# A nanobody interface with a RusA-like resolvase

The target was a RusA-like resolvase: MTILTLDVPRPPMTANQQRSWHWRKVHQAKNLAETLVWAAAKQARIRPLTAPQTVSVVWYTPDARRRDTDALGPMLKASLDALVKSGVLVDDDSKHVTATSMAIELDRDRPRIEIHIQETP

The starting nanobody, numbered sequentially along its chain, was: QVQLQESGGGLVQAGGSLRLSCAASGYTSSIVLMGWYRQAPGKEREFVAAITKGGTTYYADSVKGRFTISRDNAKNTVYLQMNSLKPEDTAVYYCAADGVTEDDVDDYWGQGTQVTVSS

The predicted pose of the binder on its target:
């Protein structure tokens, strides 16, 4: 299992923000999210993963504010795109990425986003 | 609400070195990514290098191995060490930062500093 860590306290954009923001701001947020994942992937120096994978996004939140787990939809999409662009994944179709998940946990001491990449059993 | 100030540009011969600095002030706690872009006359602005709050770095292919980005978290300052400079590196270099808050995402830009590499 490979874990990529993004040093951000929250995703650049939630699903609700994607629906409400002007297209320029949506574009900015998508670019930032992809950049952060791409940078983490390059630093980790992961060899291309050719076997089928599962990909999970876990947001460790800085506080206990109520949040919907599907708020991570845009972050998950940006992660998949960046993993393909970085060469970690061959493609993000169902043959290469067999399942995805989103989770929210509390971590006041170290808020962050983690991308978990695990070979499909 | 973030201000960026570049310094360290100048004229240098090919093969030489320069070190650029970018100091951030204002609401710096929102900054998650800082880096450098450059723009040569008649060309589009292009990415050079960036560093995350946690120290993850990445580089454009054209500068990899020659340029090194680093940061001093205590001073909210990033540095670009530019070695083995080529005339093709001549450009205005802009510091940029990306900030994320609960309600917003924004980018911030400095005024730019000129780097000129002579043959």
């Amino acid at each position: 299992m490979t874990i990529l860590t993004l040093d951000v306290p929250r995703p650049p954009m939630t699903a609700n923000q994607q629906r409400s923001w002007h297209w320029r701001k949506v574009h900015q947020a998508k670019n930032l999210a992809e950049t952060l994942v791409w940078a983490a992937a390059k630093q980790a120096r992961i060899r291309p993963l050719t076997a089928p994978q599962t990909v999970s996004v876990v947001w460790y939140t800085p506080d206990a504010r109520r949040r919907d787990t599907d708020a991570l939809g845009p972050m998950l999409k940006a992660s998949l795109d960046a993993l393909v662009k970085s060469g970690v994944l061959v493609d993000d179709d169902s043959k290469h990425v067999t399942a995805t998940s989103m989770a929210i946990e509390l971590d006041r001491d170290r808020p962050r986003i983690e991308i978990h990449i695990q070979e499909t059993p | 609400q973030v201000q960026l100030q570049e310094s360290g540009g100048g004229l240098v011969q090919a093969g030489g070195s320069l070190r650029l600095s970018c100091a951030a002030s204002g609401y710096t706690s929102s900054i998650v990514l800082m880096g450098w872009y450059r723009q040569a006359p008649g060309k589009e602005r292009e990415f050079v290098a960036a560093i995350t709050k946690g120290g993850t770095t990445y580089y454009a292919d054209s500068v990899k191995g020659r340029f090194t980005i680093s940061r001093d978290n205590a001073k909210n300052t990033v540095y670009l060490q530019m070695n083995s400079l080529k005339p093709e590196d001549t450009a205005v270099y802009y510091c940029a930062a990306d900030g994320v808050t609960e309600d917003d995402v924004d980018d911030y830009w400095g005024q730019g500093t000129q780097v000129t590499v002579s043959s």

All structures were predicted, and each outcome came from comparing computed interfaces rather than from measurement.

## CDR3 and its neighboring loops

The first variant put leucine in place of Thr101 and lysine in place of Asp104, both in the binder's CDR3. Predicted affinity fell sharply from that of the starting design, the initial parent. Thr101 had only grazed target Arg10, whereas Asp104 had formed a salt bridge with target Lys25. The variant could not be placed reliably on the target. Repulsion between the lysines was a plausible cause, although the leucine may have contributed.

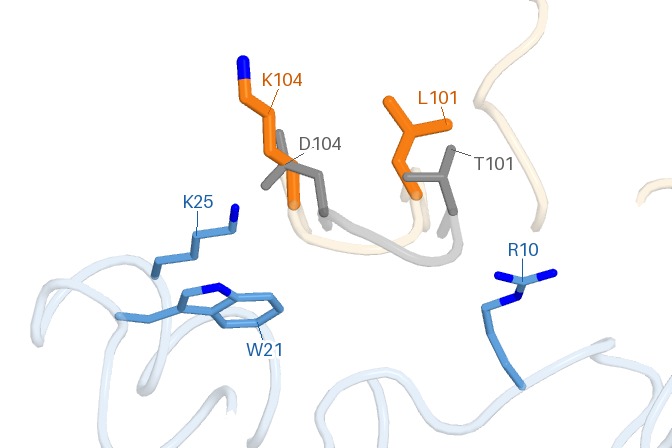
Lysine in place of Asp104 and leucine in place of Thr101, with old side chains gray, new ones orange, and target Arg10, Trp21 and Lys25 blue. Here and below, any dashes link polar atoms that lie close in one sampled model; the description keeps to bonds found in a majority of the models.

Leucine in place of Val32 in CDR1, with aspartate in place of Thr101, was strongly disfavored by the calculation. The binder's Val32 had rested against target Val8 and Leu32, and no convincing binding arrangement emerged after the change. Leucine is also hydrophobic but reaches farther, so it may have fitted this patch poorly.

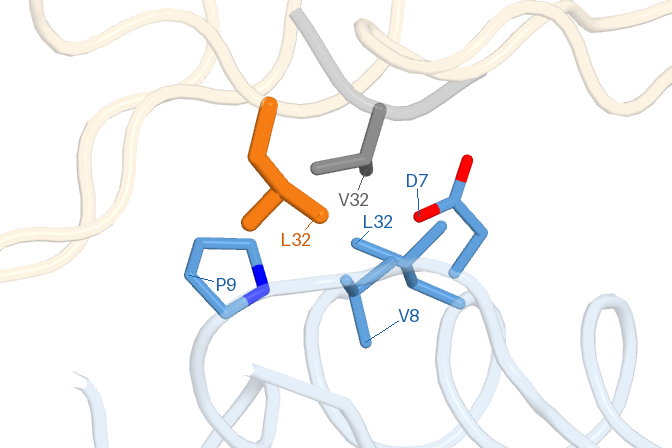
Leucine in place of Val32, near target Val8, Pro9 and Leu32.

Arginine in place of Thr56 in CDR2 and tryptophan in place of Thr101 were predicted to diminish binding greatly. Thr56 had lain against target Ala39 and Gln43, hydrogen bonding to the latter. The variant's position was uncertain, but both replacements added considerable bulk, and a long arginine may have been hard to accommodate against the target helix.

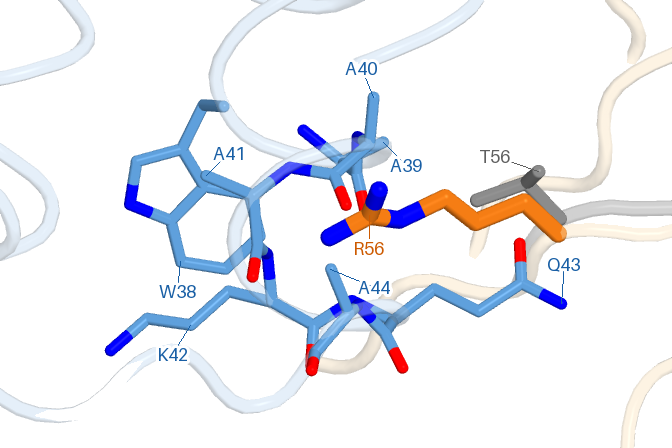
Arginine in place of Thr56, overlaid on the parent's pose beside target Ala39, Lys42 and Gln43.

With phenylalanine in place of Tyr58 in CDR2 and glycine in place of Glu102 in CDR3, predicted affinity hardly moved, and the parent was retained. Phenylalanine kept the ring's contacts with target Thr35, Trp38 and Ala39, suggesting that the hydroxyl was dispensable. Glycine gave up salt bridges to target Arg10 and Arg67 and a backbone hydrogen bond to Gln17. New packing elsewhere, including binder Leu33 against target Thr35, may have compensated.

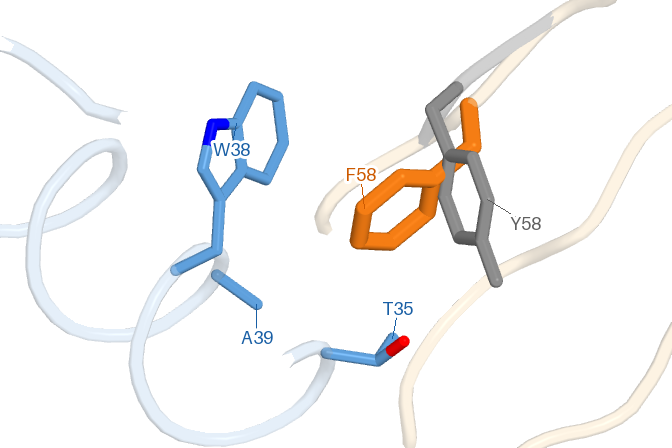
Phenylalanine in place of Tyr58 by target Thr35, Trp38 and Ala39, with the parent overlaid on the new pose.

Alanine in place of Gly54 in CDR2, together with proline in place of Asp107 in CDR3, was predicted to be very harmful. Gly54 had brushed target Asp7, and Asp107 had hydrogen bonded to target Gln28. No dependable complex was obtained. Both replacements restrict the backbone, so either might have distorted its loop.

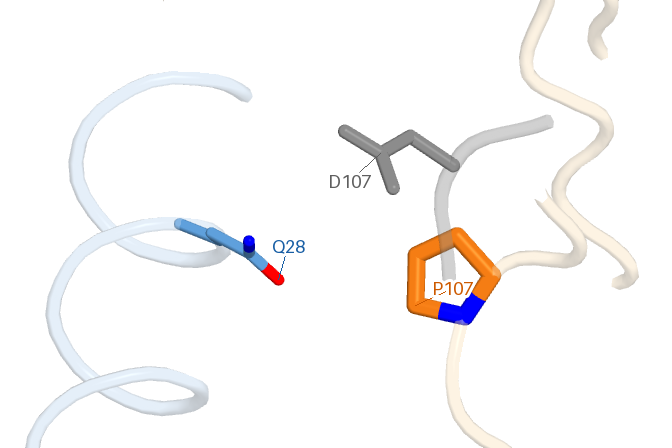
Proline in place of Asp107, near target Gln28.

## The contacts around target Val8, Arg10 and Trp21

Leucine in place of Val32 was next paired with glutamate in place of Thr101, and the calculation disfavored the combination. The parent's packing against target Val8 and Leu32 and its light touch on Arg10 gave way to an unresolved arrangement. An acid near Arg10 might seem attractive, but neither aspartate nor glutamate had made a favorable pair with this leucine.

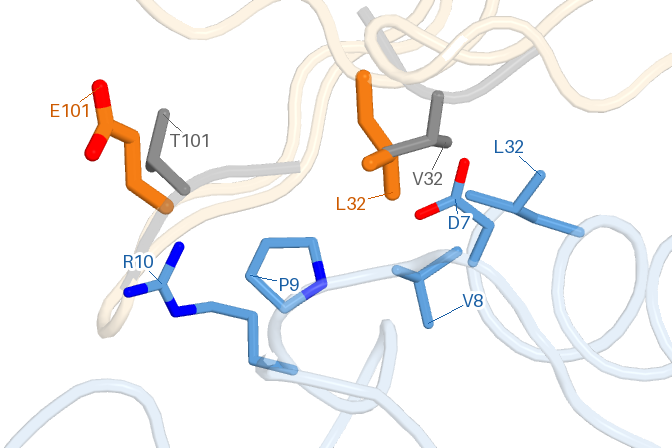
Leucine in place of Val32 and glutamate in place of Thr101, with target Val8, Arg10 and Leu32.

Predicted affinity fell with glutamine in place of Asp103 and alanine in place of Val105 in CDR3. Glutamine gained a backbone hydrogen bond to target Gln17, which the aspartate had scarcely reached. Val105, however, had nestled among target Trp21, Lys25 and Ala29, with a backbone hydrogen bond to Lys25, and alanine kept only the Trp21 contact. The lost hydrophobic packing probably outweighed the new bond.

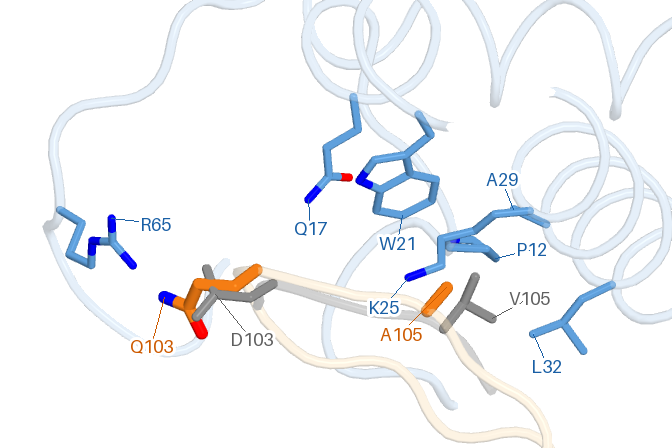
Alanine in place of Val105 and glutamine in place of Asp103, with target Gln17, Trp21, Lys25 and Ala29.

Methionine in place of Val32 and tyrosine in place of Gly55 in CDR2 were predicted to diminish binding. Methionine still met target Val8 but exchanged target Leu32 for Arg10, while the tyrosine found no lasting partner. Binder Val105 also lost contact with target Ala29. The larger side chains thus appeared to cost hydrophobic contact.

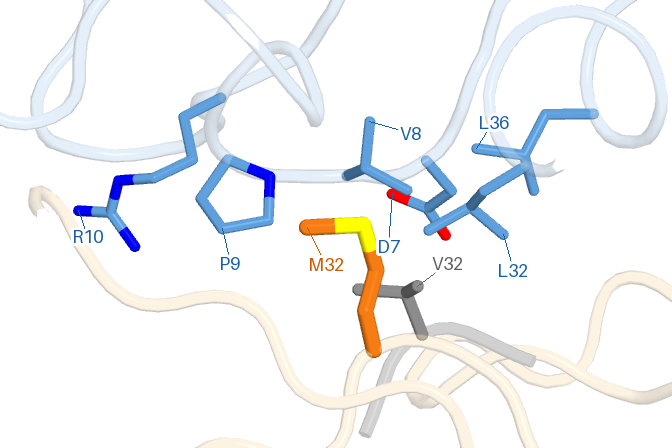
Methionine in place of Val32, among target Val8, Arg10, Leu32 and Leu36.

A variant with glutamine in place of Val32 and tyrosine in place of Glu102 was heavily disfavored by the calculation. Its modelled placement was too doubtful to reveal new contacts. Glu102 had already been removed without net cost, so the loss of its salt bridges seemed an insufficient explanation. A polar amide beside target Val8 and Leu32, or a bulky ring near Arg10, was a likelier cause.

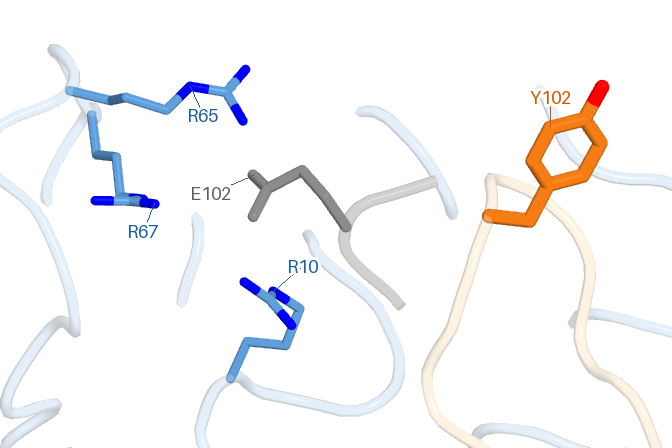
Tyrosine in place of Glu102, overlaid on the parent's pose near target Arg10, Arg65 and Arg67.

## Target Trp38, Lys25 and the proline-rich loop

Leucine in place of Tyr58 and serine in place of Asp104 were predicted to boost binding, and this variant became the parent. Leucine stayed against target Trp38 and Ala39 but let go of Thr35. Serine made a hydrogen bond to target Lys25 where the salt bridge had been. Neither the ring nor the charge appeared necessary, though the contacts did not explain the gain.

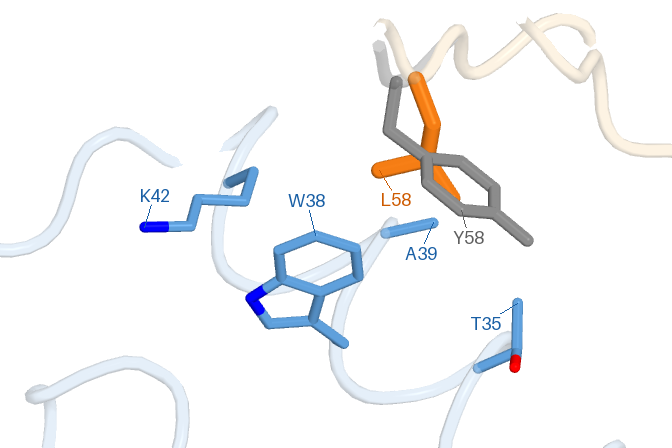
Leucine in place of Tyr58, beside target Thr35, Trp38, Ala39 and Lys42.

On this parent, leucine in place of Val32 and threonine in place of Leu33 made predicted affinity fall steeply. Both original CDR1 residues had leaned on target Leu32, and the variant had no well-defined position. Reshaping one side chain while making its neighbor smaller and more polar may have disrupted a shared hydrophobic patch.

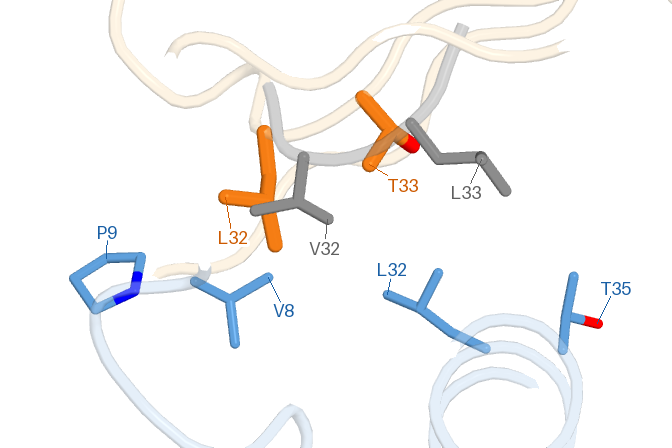
Leucine in place of Val32 and threonine in place of Leu33, with target Val8, Leu32 and Thr35.

Phenylalanine in place of Leu58 with asparagine in place of Glu102 was predicted to be harmless but no improvement, so the parent stayed. The ring restored contact with target Thr35. Asparagine lay against target Pro62, abandoning the glutamate's salt bridges, which in this parent went to Arg10 and Arg65. The binder shifted, and its Val100 moved from target Pro12 to Val8 and Pro9. Gains and losses apparently balanced again.

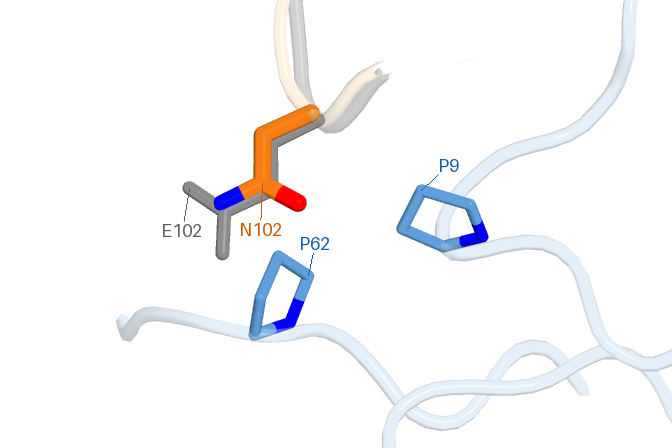
Asparagine in place of Glu102 near target Pro9 and Pro62, with the parent overlaid on the new pose.

Valine in place of Leu58 and lysine in place of Val105 were predicted to be severely harmful. The old side chains had covered target Trp38 and Ala39, and Trp21, Lys25 and Ala29, respectively; the new ones could not be located with confidence. Lysine would have brought a positive charge into a largely nonpolar contact beside target Lys25, a plausible source of the penalty.

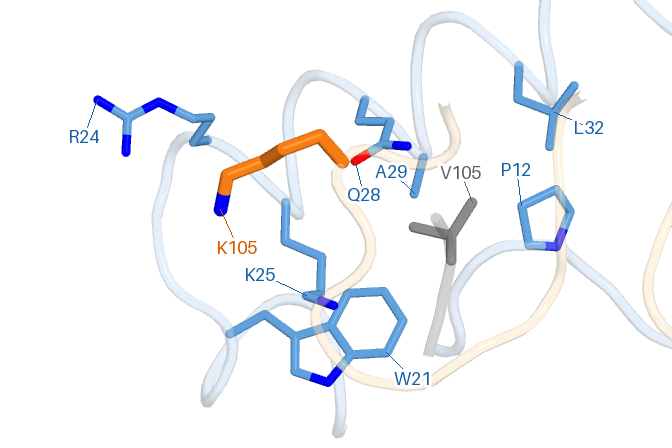
Lysine in place of Val105, overlaid on the parent's pose among target Trp21, Arg24, Lys25 and Ala29.

## The helical face from target Gln28 to Gln43

When CDR3 received leucine in place of Asp98 and phenylalanine in place of Val100, predicted affinity fell far below the parent's. Asp98 had contacted target Leu32, and Val100 had fitted against target Arg10 and Pro12. The modelling yielded no trustworthy complex. A phenyl ring may have been too large beside that target loop, though its effect could not be separated from the leucine's.

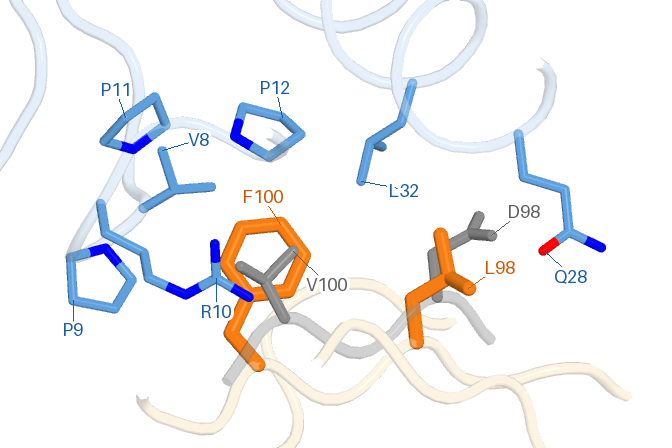
Phenylalanine in place of Val100 and leucine in place of Asp98, with target Arg10, Pro12, Gln28 and Leu32.

Tyrosine in place of Asp98 and glutamate in place of Asp107 were favored by the calculation and carried forward. Tyrosine kept the contact with target Leu32, presumably offering it a better surface than a carboxylate had. The longer glutamate packed against and hydrogen bonded to target Gln28, which Asp107 only skimmed in this parent. Binder Phe47, in the framework, also met target Trp38, amid other gains and losses. Either replacement could have supplied the benefit.

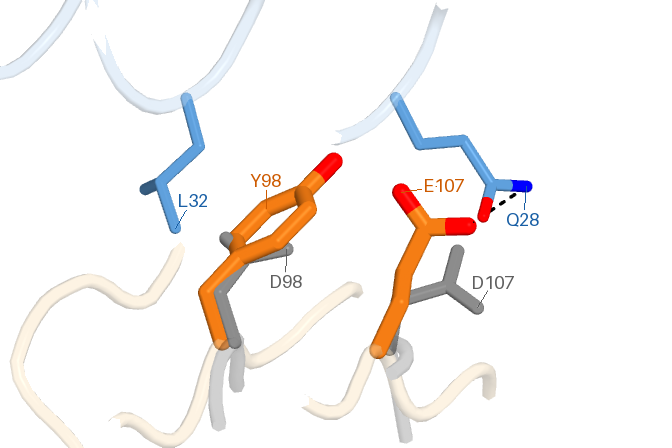
Tyrosine in place of Asp98 and glutamate in place of Asp107, beside target Gln28 and Leu32.

In CDR2, asparagine in place of Lys53 and histidine in place of Thr56 were predicted to diminish binding substantially. Asparagine lost the lysine's faint contact with target Asp7. Histidine lay against target Ala39, Ala40 and Gln43 but lacked threonine's hydrogen bond to Gln43, and binder Thr57 lost its backbone hydrogen bond to target Lys42. New hydrogen bonds from CDR3 apparently could not make up for these polar links.

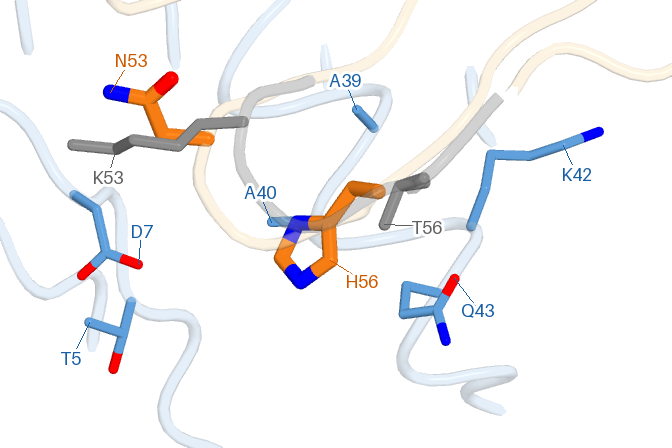
Histidine in place of Thr56 and asparagine in place of Lys53, with target Asp7, Ala39, Lys42 and Gln43.

With valine in place of Leu58 and serine in place of Glu107, predicted affinity rose, and both replacements were kept. Valine preserved the packing against target Trp38 and Ala39, which pointed to Lys105 as the likelier problem in the earlier Val58 variant. Serine still touched target Gln28 without hydrogen bonding to it. Binder Tyr98 now supplied that bond, and both it and framework Trp109 packed against Gln28, perhaps because the smaller serine left room.

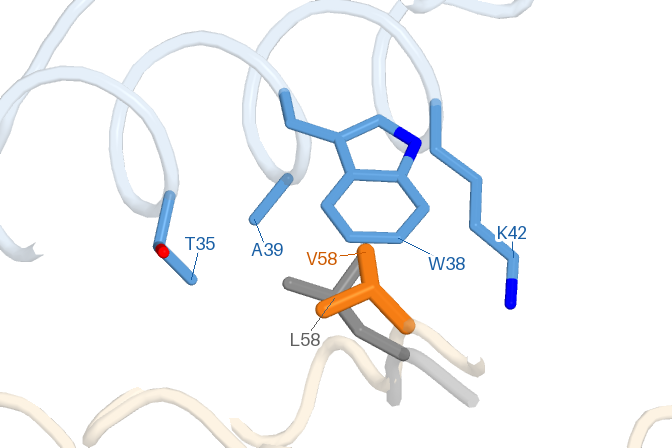
Valine in place of Leu58, near target Thr35, Trp38, Ala39 and Lys42.

## The interface as a whole

The best design carried Val58, Tyr98, Ser104 and Ser107. The calculation favored it strongly over the start and modelled its interface with confidence.

Its sequence was: QVQLQESGGGLVQAGGSLRLSCAASGYTSSIVLMGWYRQAPGKEREFVAAITKGGTTVYADSVKGRFTISRDNAKNTVYLQMNSLKPEDTAVYYCAAYGVTEDSVDSYWGQGTQVTVSS

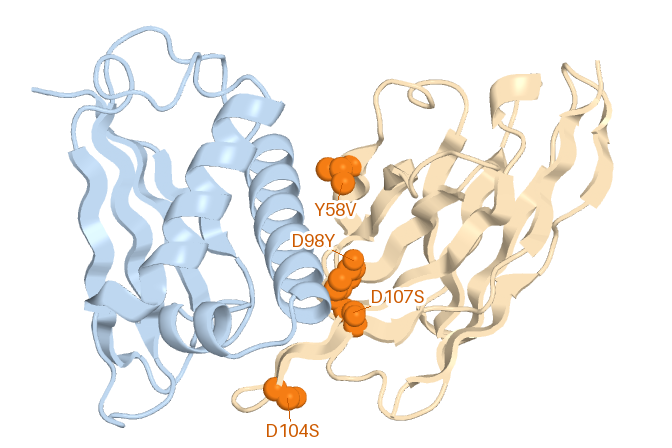
The final complex, with the target pale blue, the binder pale orange and side chains that differ from the start as orange spheres.

The predictions favored a binder that covered the target's helical face with nonpolar groups and nearby hydrogen bonds. Binder Leu33 and an aromatic Tyr98 covered target Leu32, while Phe47 and a compact aliphatic residue at 58 met target Trp38. Small hydroxyl-bearing threonines at 56 and 57 bonded to target Gln43 and Lys42, and Lys53 paired with target Asp7. Around target Gln28, the preferred combination was Tyr98, Trp109 and a small serine at 107.

Valines at binder positions 32, 100 and 105 finally packed along the target loop from Val8 to Pro12, and every variant that replaced one was disfavored. The acids at 102 and 104 appeared dispensable, with serine sufficient at 104. The predictions argued against lysine near target Lys25, bulky residues at binder position 56, proline at 107, and changes to Gly54, Gly55 or Thr101. Because replacements always came in pairs, each of these single-position preferences remained an inference.